# Designing a minibinder for a NarL/FixJ response regulator

The target comes from a Flavobacteriales DNA-binding response regulator of the NarL/FixJ family.

Target sequence: MFSKILIAEDHESSNFSVQKVLEDLAISNVGHVYYCDDAFEKLKKSLTSKFPYEVLITDLSFEEDHKKQLIKDGKELVKCCRDLCPELKVIVFSGEHRIGVIDLLFKEFGINAYVKKARSDSKELKKAIEAVYNGDTYISHDLKLPIKSANTIEFSNYDITLLKLLSDGILQKNIPKKLQEQNIYPNSLSSVEKRINAMKLALAVKNTEELIASSKNIGII

Starting binder sequence: MSEPDSIRVGFSDDGNRILVLFRFPDGHILAASRPVDDPDYIFDFETLSAGTPEEAFRAFARRFR

Backbone model:
């Protein structure tokens, strides 16, 4: 499980909900900030420490008050943090429900999970953290991603290799080493995760278990 | 046992189905589809006439408007 998580949330009730879930997951090393600029600086400082933040949980909307902010909203925060730390896991926890906005977050900002704020969101947030820890993407069950009929992907021998490694029980974090041993490129963790996430979106599955099952069912592997 | 030489994945034009096309060395294409919102659904299969995988995909996708 993740050991160090940063929360960017300006609403106390939402912050209490997130911290409750983290307590239930036995995650004790939690930073919390109310402003996007503070989140970015806290992440930046953590990168020079022995144990940097592993996950950012952020809202999309932040109120501007007396303090001028360079980073004005959660989308800009995600972009800045991703540029600074490409391996950072990002979970968006927000009231936004427009599927086009959420799709953009996955495709252009590379977020790992989206959880819609709702009455029973603690269960969804816990599932999101667990899924992201396992290298999966997650989206709340009450949301549907837009379906892009114009976009197709070809499943290459590289993609089939990734699927076979996953099917053999190789953890996503260990796939880069397997690829390096075989001189297969790209072989960084971010490249592997990006491609696995692209395959999940293409097959409209929400996690690695469904990706493997669907791939076997259709005969890709 | 023949293996496909190309696998292409995408959505139907109405966005309601996942489409998968397998091209085989002899040029035939096996097309498969399932509903997007039911990942446990067993894919429906059919054989298509020869063509490039891209041309076959576009033709197949239009069937689900």

Every structure and binding effect here is computed rather than measured.

## The binder's strands and loops

What do R8H and F43W do to the starting design? Predicted binding stays about the same. The first strand loses an arginine and a loop gains a larger ring, but neither this candidate nor the start can be placed reliably on the target. The start remains the incumbent.

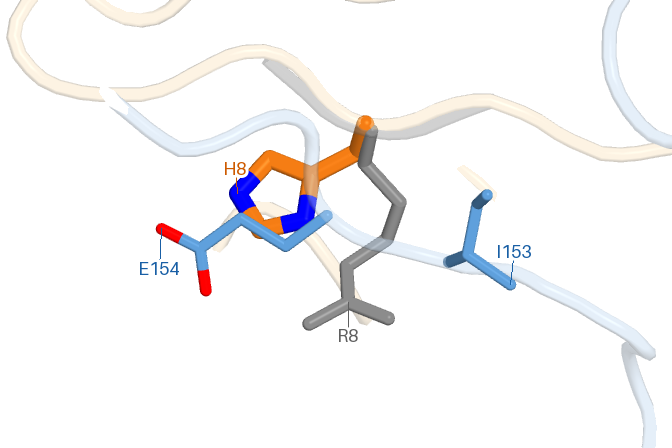
R8H near target Ile153 and Glu154, with binders overlaid, the old side chain gray, the new one orange and target residues blue. In every panel, a dashed line is a polar contact in that particular model; some don't hold up in repeat predictions, and the text doesn't count them.

How do D13Q and R34V fare? The calculation disfavors them. They remove charges from a loop and the third strand, but with the binding mode still uncertain, no contact explains the result.

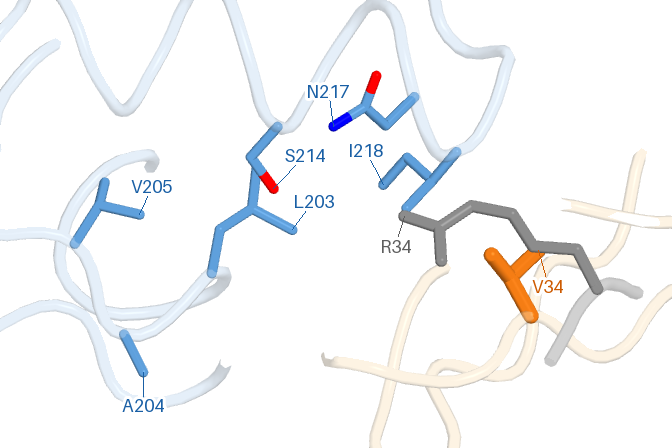
R34V with target Leu203, Ala204, Val205, Ser214, Asn217 and Ile218.

What about I7V with I42D? The modelled interaction is essentially unchanged. Trimming a first-strand side chain and making a loop position acidic leaves the binder's placement unresolved.

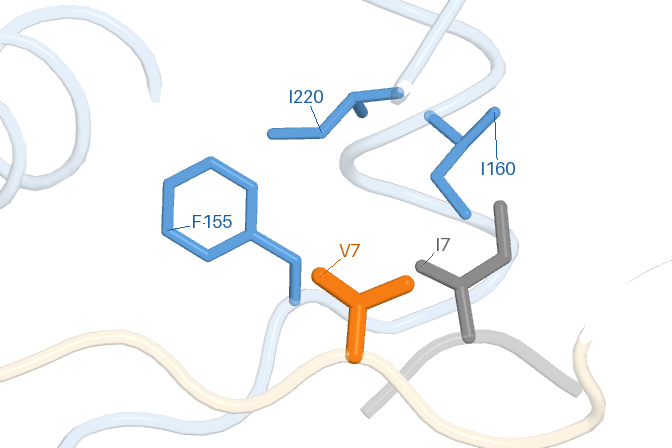
I7V with target Phe155, Ile160 and Ile220.

And I7V with F11H and R23K? This candidate is predicted to bind about as well as the incumbent, which stays. It does, however, take a definite position: binder Val7 makes a backbone-to-backbone hydrogen bond with target Phe155 and rests against that residue and Ile220. Binder His11 only grazes target Ala202, while Lys23, on the second strand, makes no lasting contact.

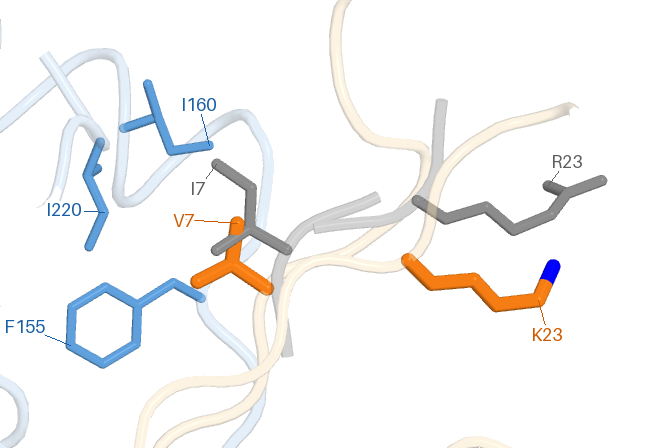
I7V and R23K with target Phe155, Ile160 and Ile220.

What happens when R34V is paired with F57D? The modelled interaction gets weaker. The binder's helix trades an aromatic ring for a carboxylate, and no reliable placement emerges. Both candidates with R34V lose ground, suggesting that binder Arg34 is useful, though neither isolates it.

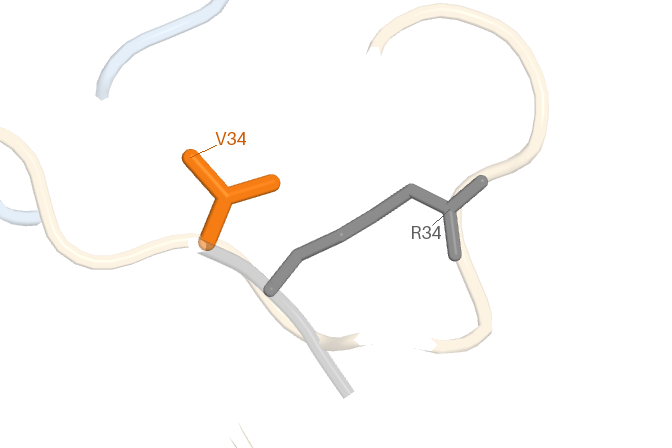
R34V with binders overlaid and no target residue near enough to draw.

## The first and second strands

How does the calculation treat R8Y and V20F? It disfavors the pair. Each of the first two strands gains an aromatic ring, but the complex is too uncertain to show why that costs anything.

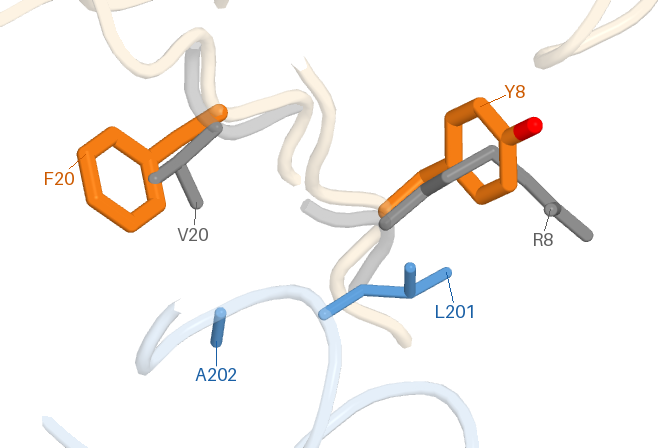
R8Y and V20F near target Leu201 and Ala202, with binders overlaid.

What follows from S6R and Y41F? The candidate is predicted to bind better and becomes the incumbent. The binder now has a well-defined position, with Arg6 on its first strand forming a salt bridge to target Glu154. Binder Phe41, in a loop, has no stable contact. The long, positive arginine is therefore the likelier contributor, although the substitutions arrive together.

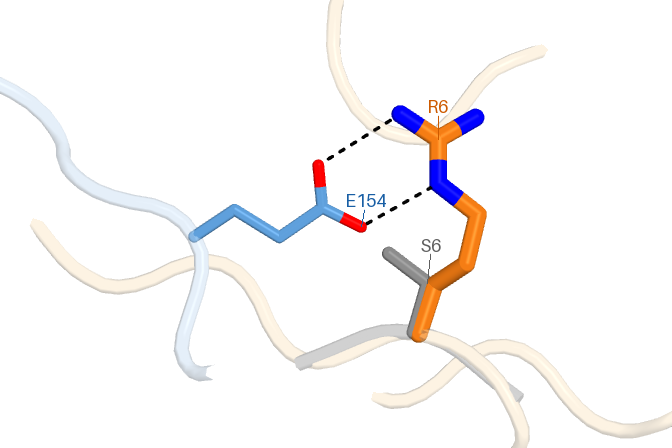
S6R beside target Glu154, with binders overlaid.

Where do R8S and F22V lead? Predicted binding is worse. In the incumbent, binder Arg8 lies against target Thr152, hydrogen-bonds to it and forms a salt bridge with Glu154, while binder Phe22 covers target Gly219 and Ile220. The shorter replacements plausibly cannot reach these partners, and the placement becomes uncertain.

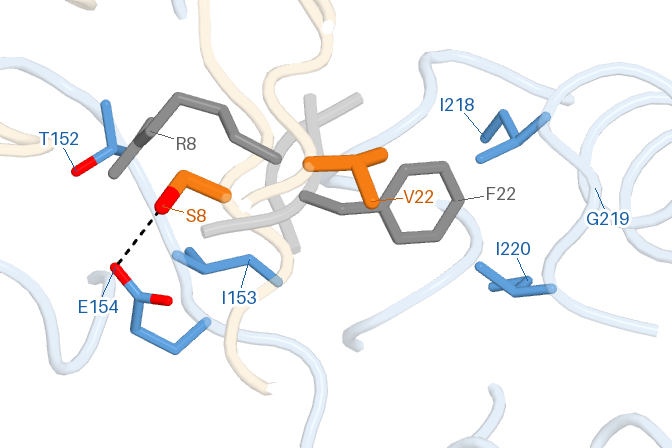
R8S and F22V with target Thr152, Glu154, Gly219 and Ile220.

What is the effect of R6K, I7M and P39E? The modelled interaction gets much weaker, leaving no dependable binding mode. Binder Arg6 had paired with target Glu154, and binder Ile7 had bonded to the backbone of target Phe155 while nestling against Phe155 and Ile220. Lysine and methionine keep the charge and hydrophobicity, so shape may matter. Alternatively, losing the rigid Pro39, which only brushed target Asn217, may unsettle the binder's loop.

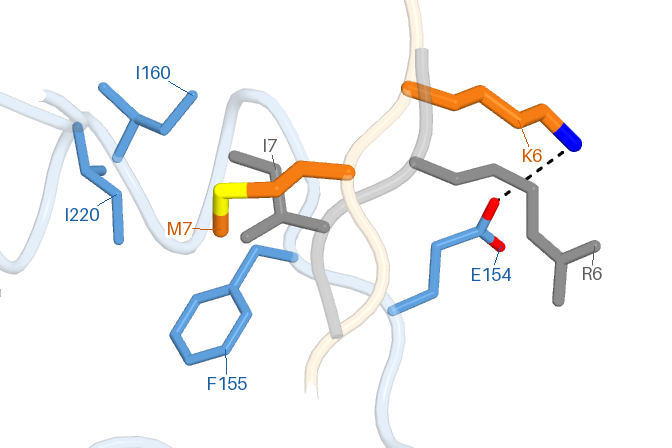
I7M and R6K with target Glu154, Phe155, Ile160 and Ile220.

How do I7Y and R8L compare with the incumbent? They are disfavored by the calculation. The binder again has no clear position. Tyrosine may be too bulky for the space Ile7 fills beside target Phe155 and Ile220, and leucine cannot make the polar bonds of binder Arg8.

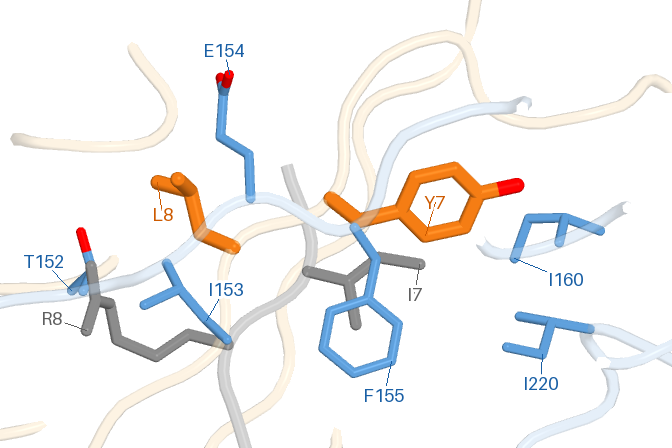
I7Y and R8L with target Thr152, Glu154, Phe155 and Ile220.

What about R8L with F22L and A61R? This candidate is predicted to bind far better and takes over as incumbent. Binder Leu8 gives up the arginine's bonds to target Thr152 and Glu154 and instead leans on Glu154. Binder Leu22 meets target Ile218 rather than Gly219 and Ile220, and Arg61, on the binder's helix, just reaches target Thr152, where alanine had no steady contact.

Binder Arg6, Pro39 and Ile42 also gain packing against target Glu154, Glu210 and Asn217, respectively. This suggests a closer overall fit, which cannot be credited to one substitution. Since Leu8 is acceptable here, I7Y becomes the likelier problem in the previous candidate.

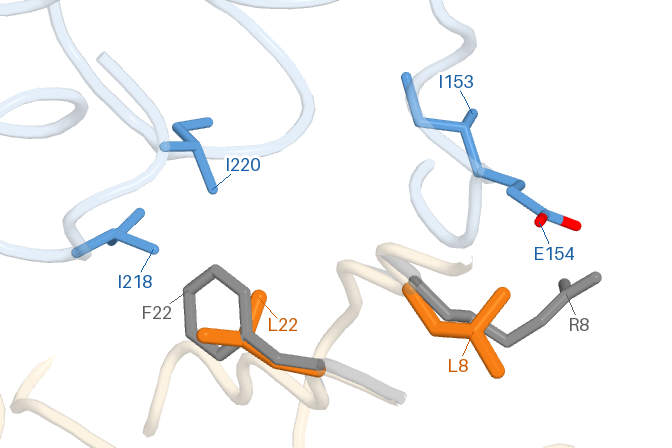
R8L and F22L near target Ile153, Glu154, Ile218 and Ile220, with binders overlaid.

## Around the target helix bearing Asn217 and Ile218

What do I18V and F43Y change? The modelled interaction gets stronger, and both are carried forward. Binder Phe43 had touched target Ile218 and bonded through its backbone to Asn217. Tyr43 lies against target Ser214, Asn217 and Ile218 and hydrogen-bonds to Ser214, so a ring bearing a hydroxyl seems suited to this partly polar surface. On the second strand, the smaller Val18 keeps contact with target Leu203 but loses Ala204.

The binder's loop contacts also rearrange. Asp40 gains a backbone hydrogen bond to target Asn217, and Phe41 settles against target Val205 and Glu210, while binder Pro39 and Ile42 lose their packing.

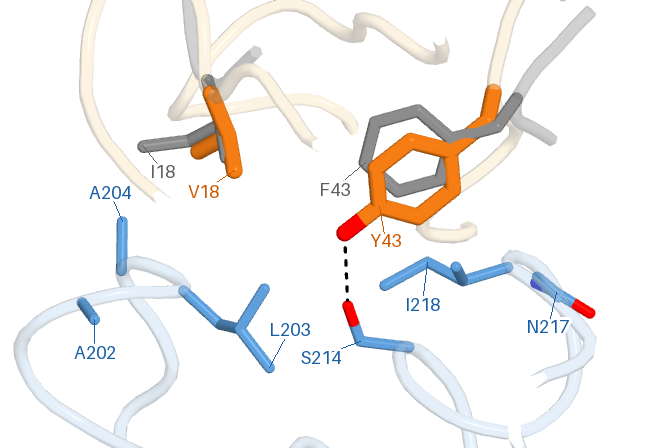
F43Y and I18V with target Leu203, Ala204, Ser214, Asn217 and Ile218.

How do I29F and I42S fare? The calculation strongly disfavors them. Binder Ile29, on the third strand, had no regular target contact, and Ile42 only skimmed target Asn217, yet the candidate loses its defined placement. Direct contacts do not explain this; the binder's own fold may be disturbed.

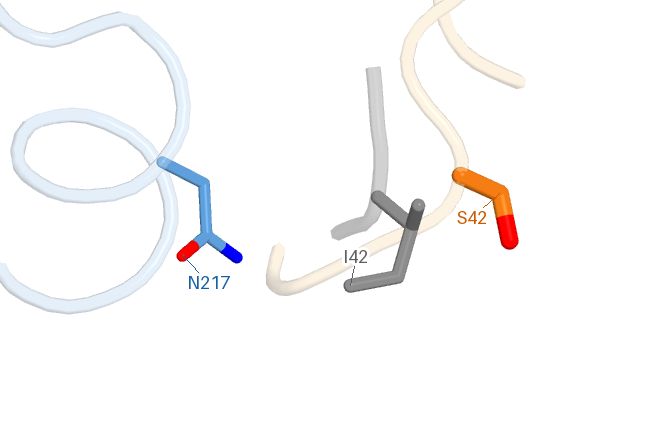
I42S near target Asn217, with the candidate overlaid on the incumbent's pose.

What comes of S2R with F45H? Predicted binding is far worse. Binder position 2, in a loop, has no stable contact either way, but Phe45 on the fourth strand had pressed against target Ile218, and the more polar histidine does not. The binder shifts: its Leu22 leaves target Ile218, its Asp40 loses the bond to Asn217, and its Phe41 trades Val205 for Ile218. Binder Glu54 also ends up near the like-charged target Glu154.

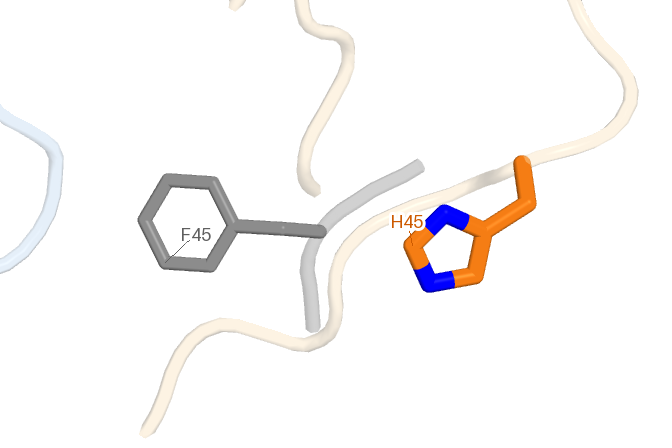
F45H with binders overlaid and no target residue within drawing range.

And F45H with P25A and L48M? Again the modelled interaction gets much weaker. Binder positions 25, in a loop, and 48, on the fourth strand, make no lasting contact before or after. His45 only brushes target Asn217 and Ile218. Binder Pro39 regains target Glu210, but binder Asp40 loses its hydrogen bond and Phe41 its packing with target Val205 and Glu210. Shared by two large setbacks, F45H is the likely cause, perhaps because Ile218 needs a hydrophobic partner.

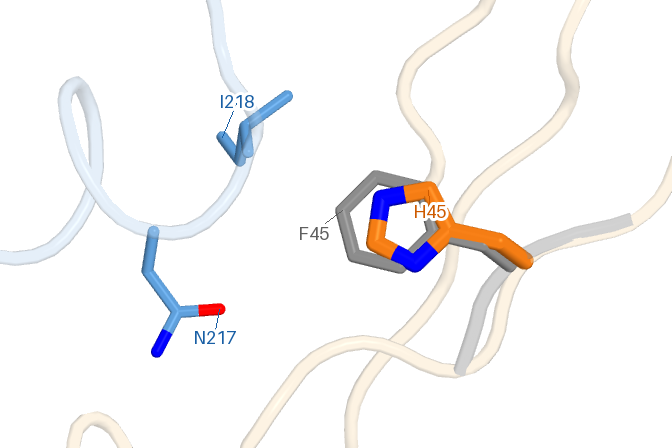
F45H near target Asn217 and Ile218, with binders overlaid.

## The binder's helix, first strand and aromatic loop

What do V9W and R61S do? The candidate is predicted to bind much worse. Binder Trp9 keeps valine's backbone hydrogen bond with target Ile153 and its contacts with Phe155 and Ala202, but loses Leu203, perhaps because the large ring fits poorly. Ser61 lacks the arginine's hydrogen bond to the backbone of target Ser149, and binder Arg6 stops packing against target Glu154. Either substitution could be responsible.

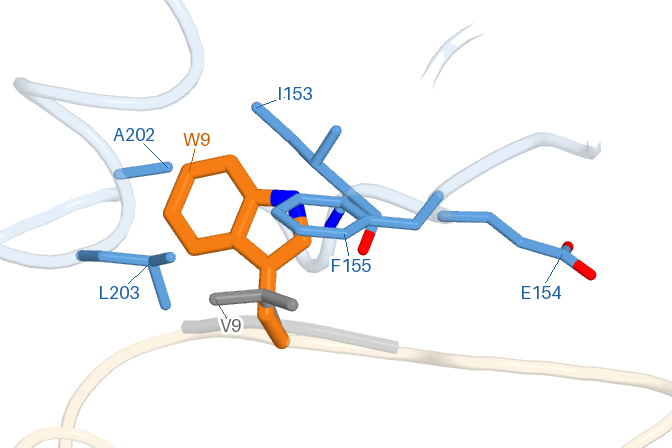
V9W with target Ile153, Phe155, Ala202 and Leu203.

How does the calculation treat F41E, Y43R and R61T? It disfavors them heavily. Binder Phe41 and Tyr43 had together covered target Val205, Glu210, Ser214, Asn217 and Ile218, while binder Arg61 had reached target Ser149. None of the replacements holds a contact, and charged side chains seem poor stand-ins for the rings. The binder moves, so that its Val20 meets target Ile220 and its Arg34 meets Ser214 and Ile218, while its Leu22 and Asp40 lose their partners.

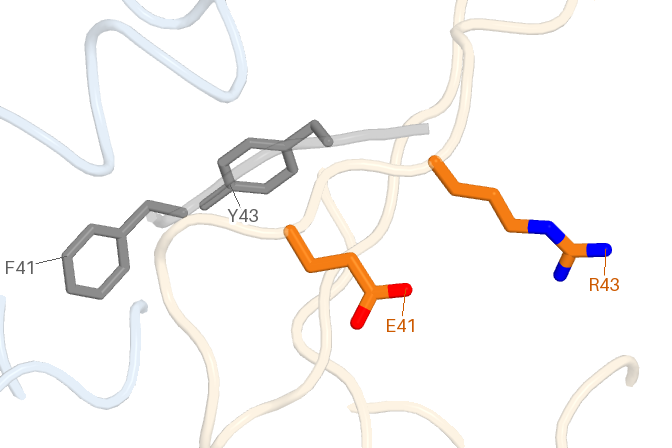
Y43R and F41E with binders overlaid and no target residue close enough to show.

## The whole interface

The best design is the incumbent established by I18V and F43Y, which also carries S6R, R8L, F22L, Y41F and A61R. It is predicted to bind far better than the start, with a confidently modelled interface.

Final binder sequence: MSEPDRILVGFSDDGNRVLVLLRFPDGHILAASRPVDDPDFIYDFETLSAGTPEEAFRAFRRRFR

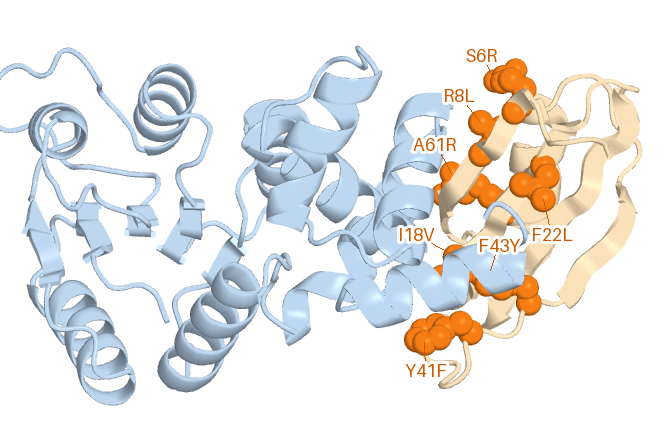
The final complex, with the target pale blue, the binder pale orange and side chains that differ from the start as orange spheres.

The predictions favor a first strand whose Ile7 and Val9 pair by backbone hydrogen bonds with target Phe155 and Ile153. Compact, branched hydrophobic side chains suit both positions. Beside them, binder Arg6 supplies a positive charge for target Glu154, and binder Leu8 adds packing.

They also favor aromatic residues at binder positions 41, 43 and 45, facing the target helix from Glu210 to Ile218, with Tyr43 hydrogen-bonding to target Ser214. Aliphatic side chains at binder positions 18, 20 and 22 cover target Leu203 and Ile218, while binder Arg34 and Arg61 reach the target backbone at Leu203 and Ser149.

Because substitutions come in groups, the warnings are inferences. The calculations argue against large rings at binder positions 7 and 9, charges at 41 and 43, histidine at 45 and short replacements for Arg34 or Arg61. They also caution against assuming that positions with little target contact, such as 29 and 42, can be changed freely.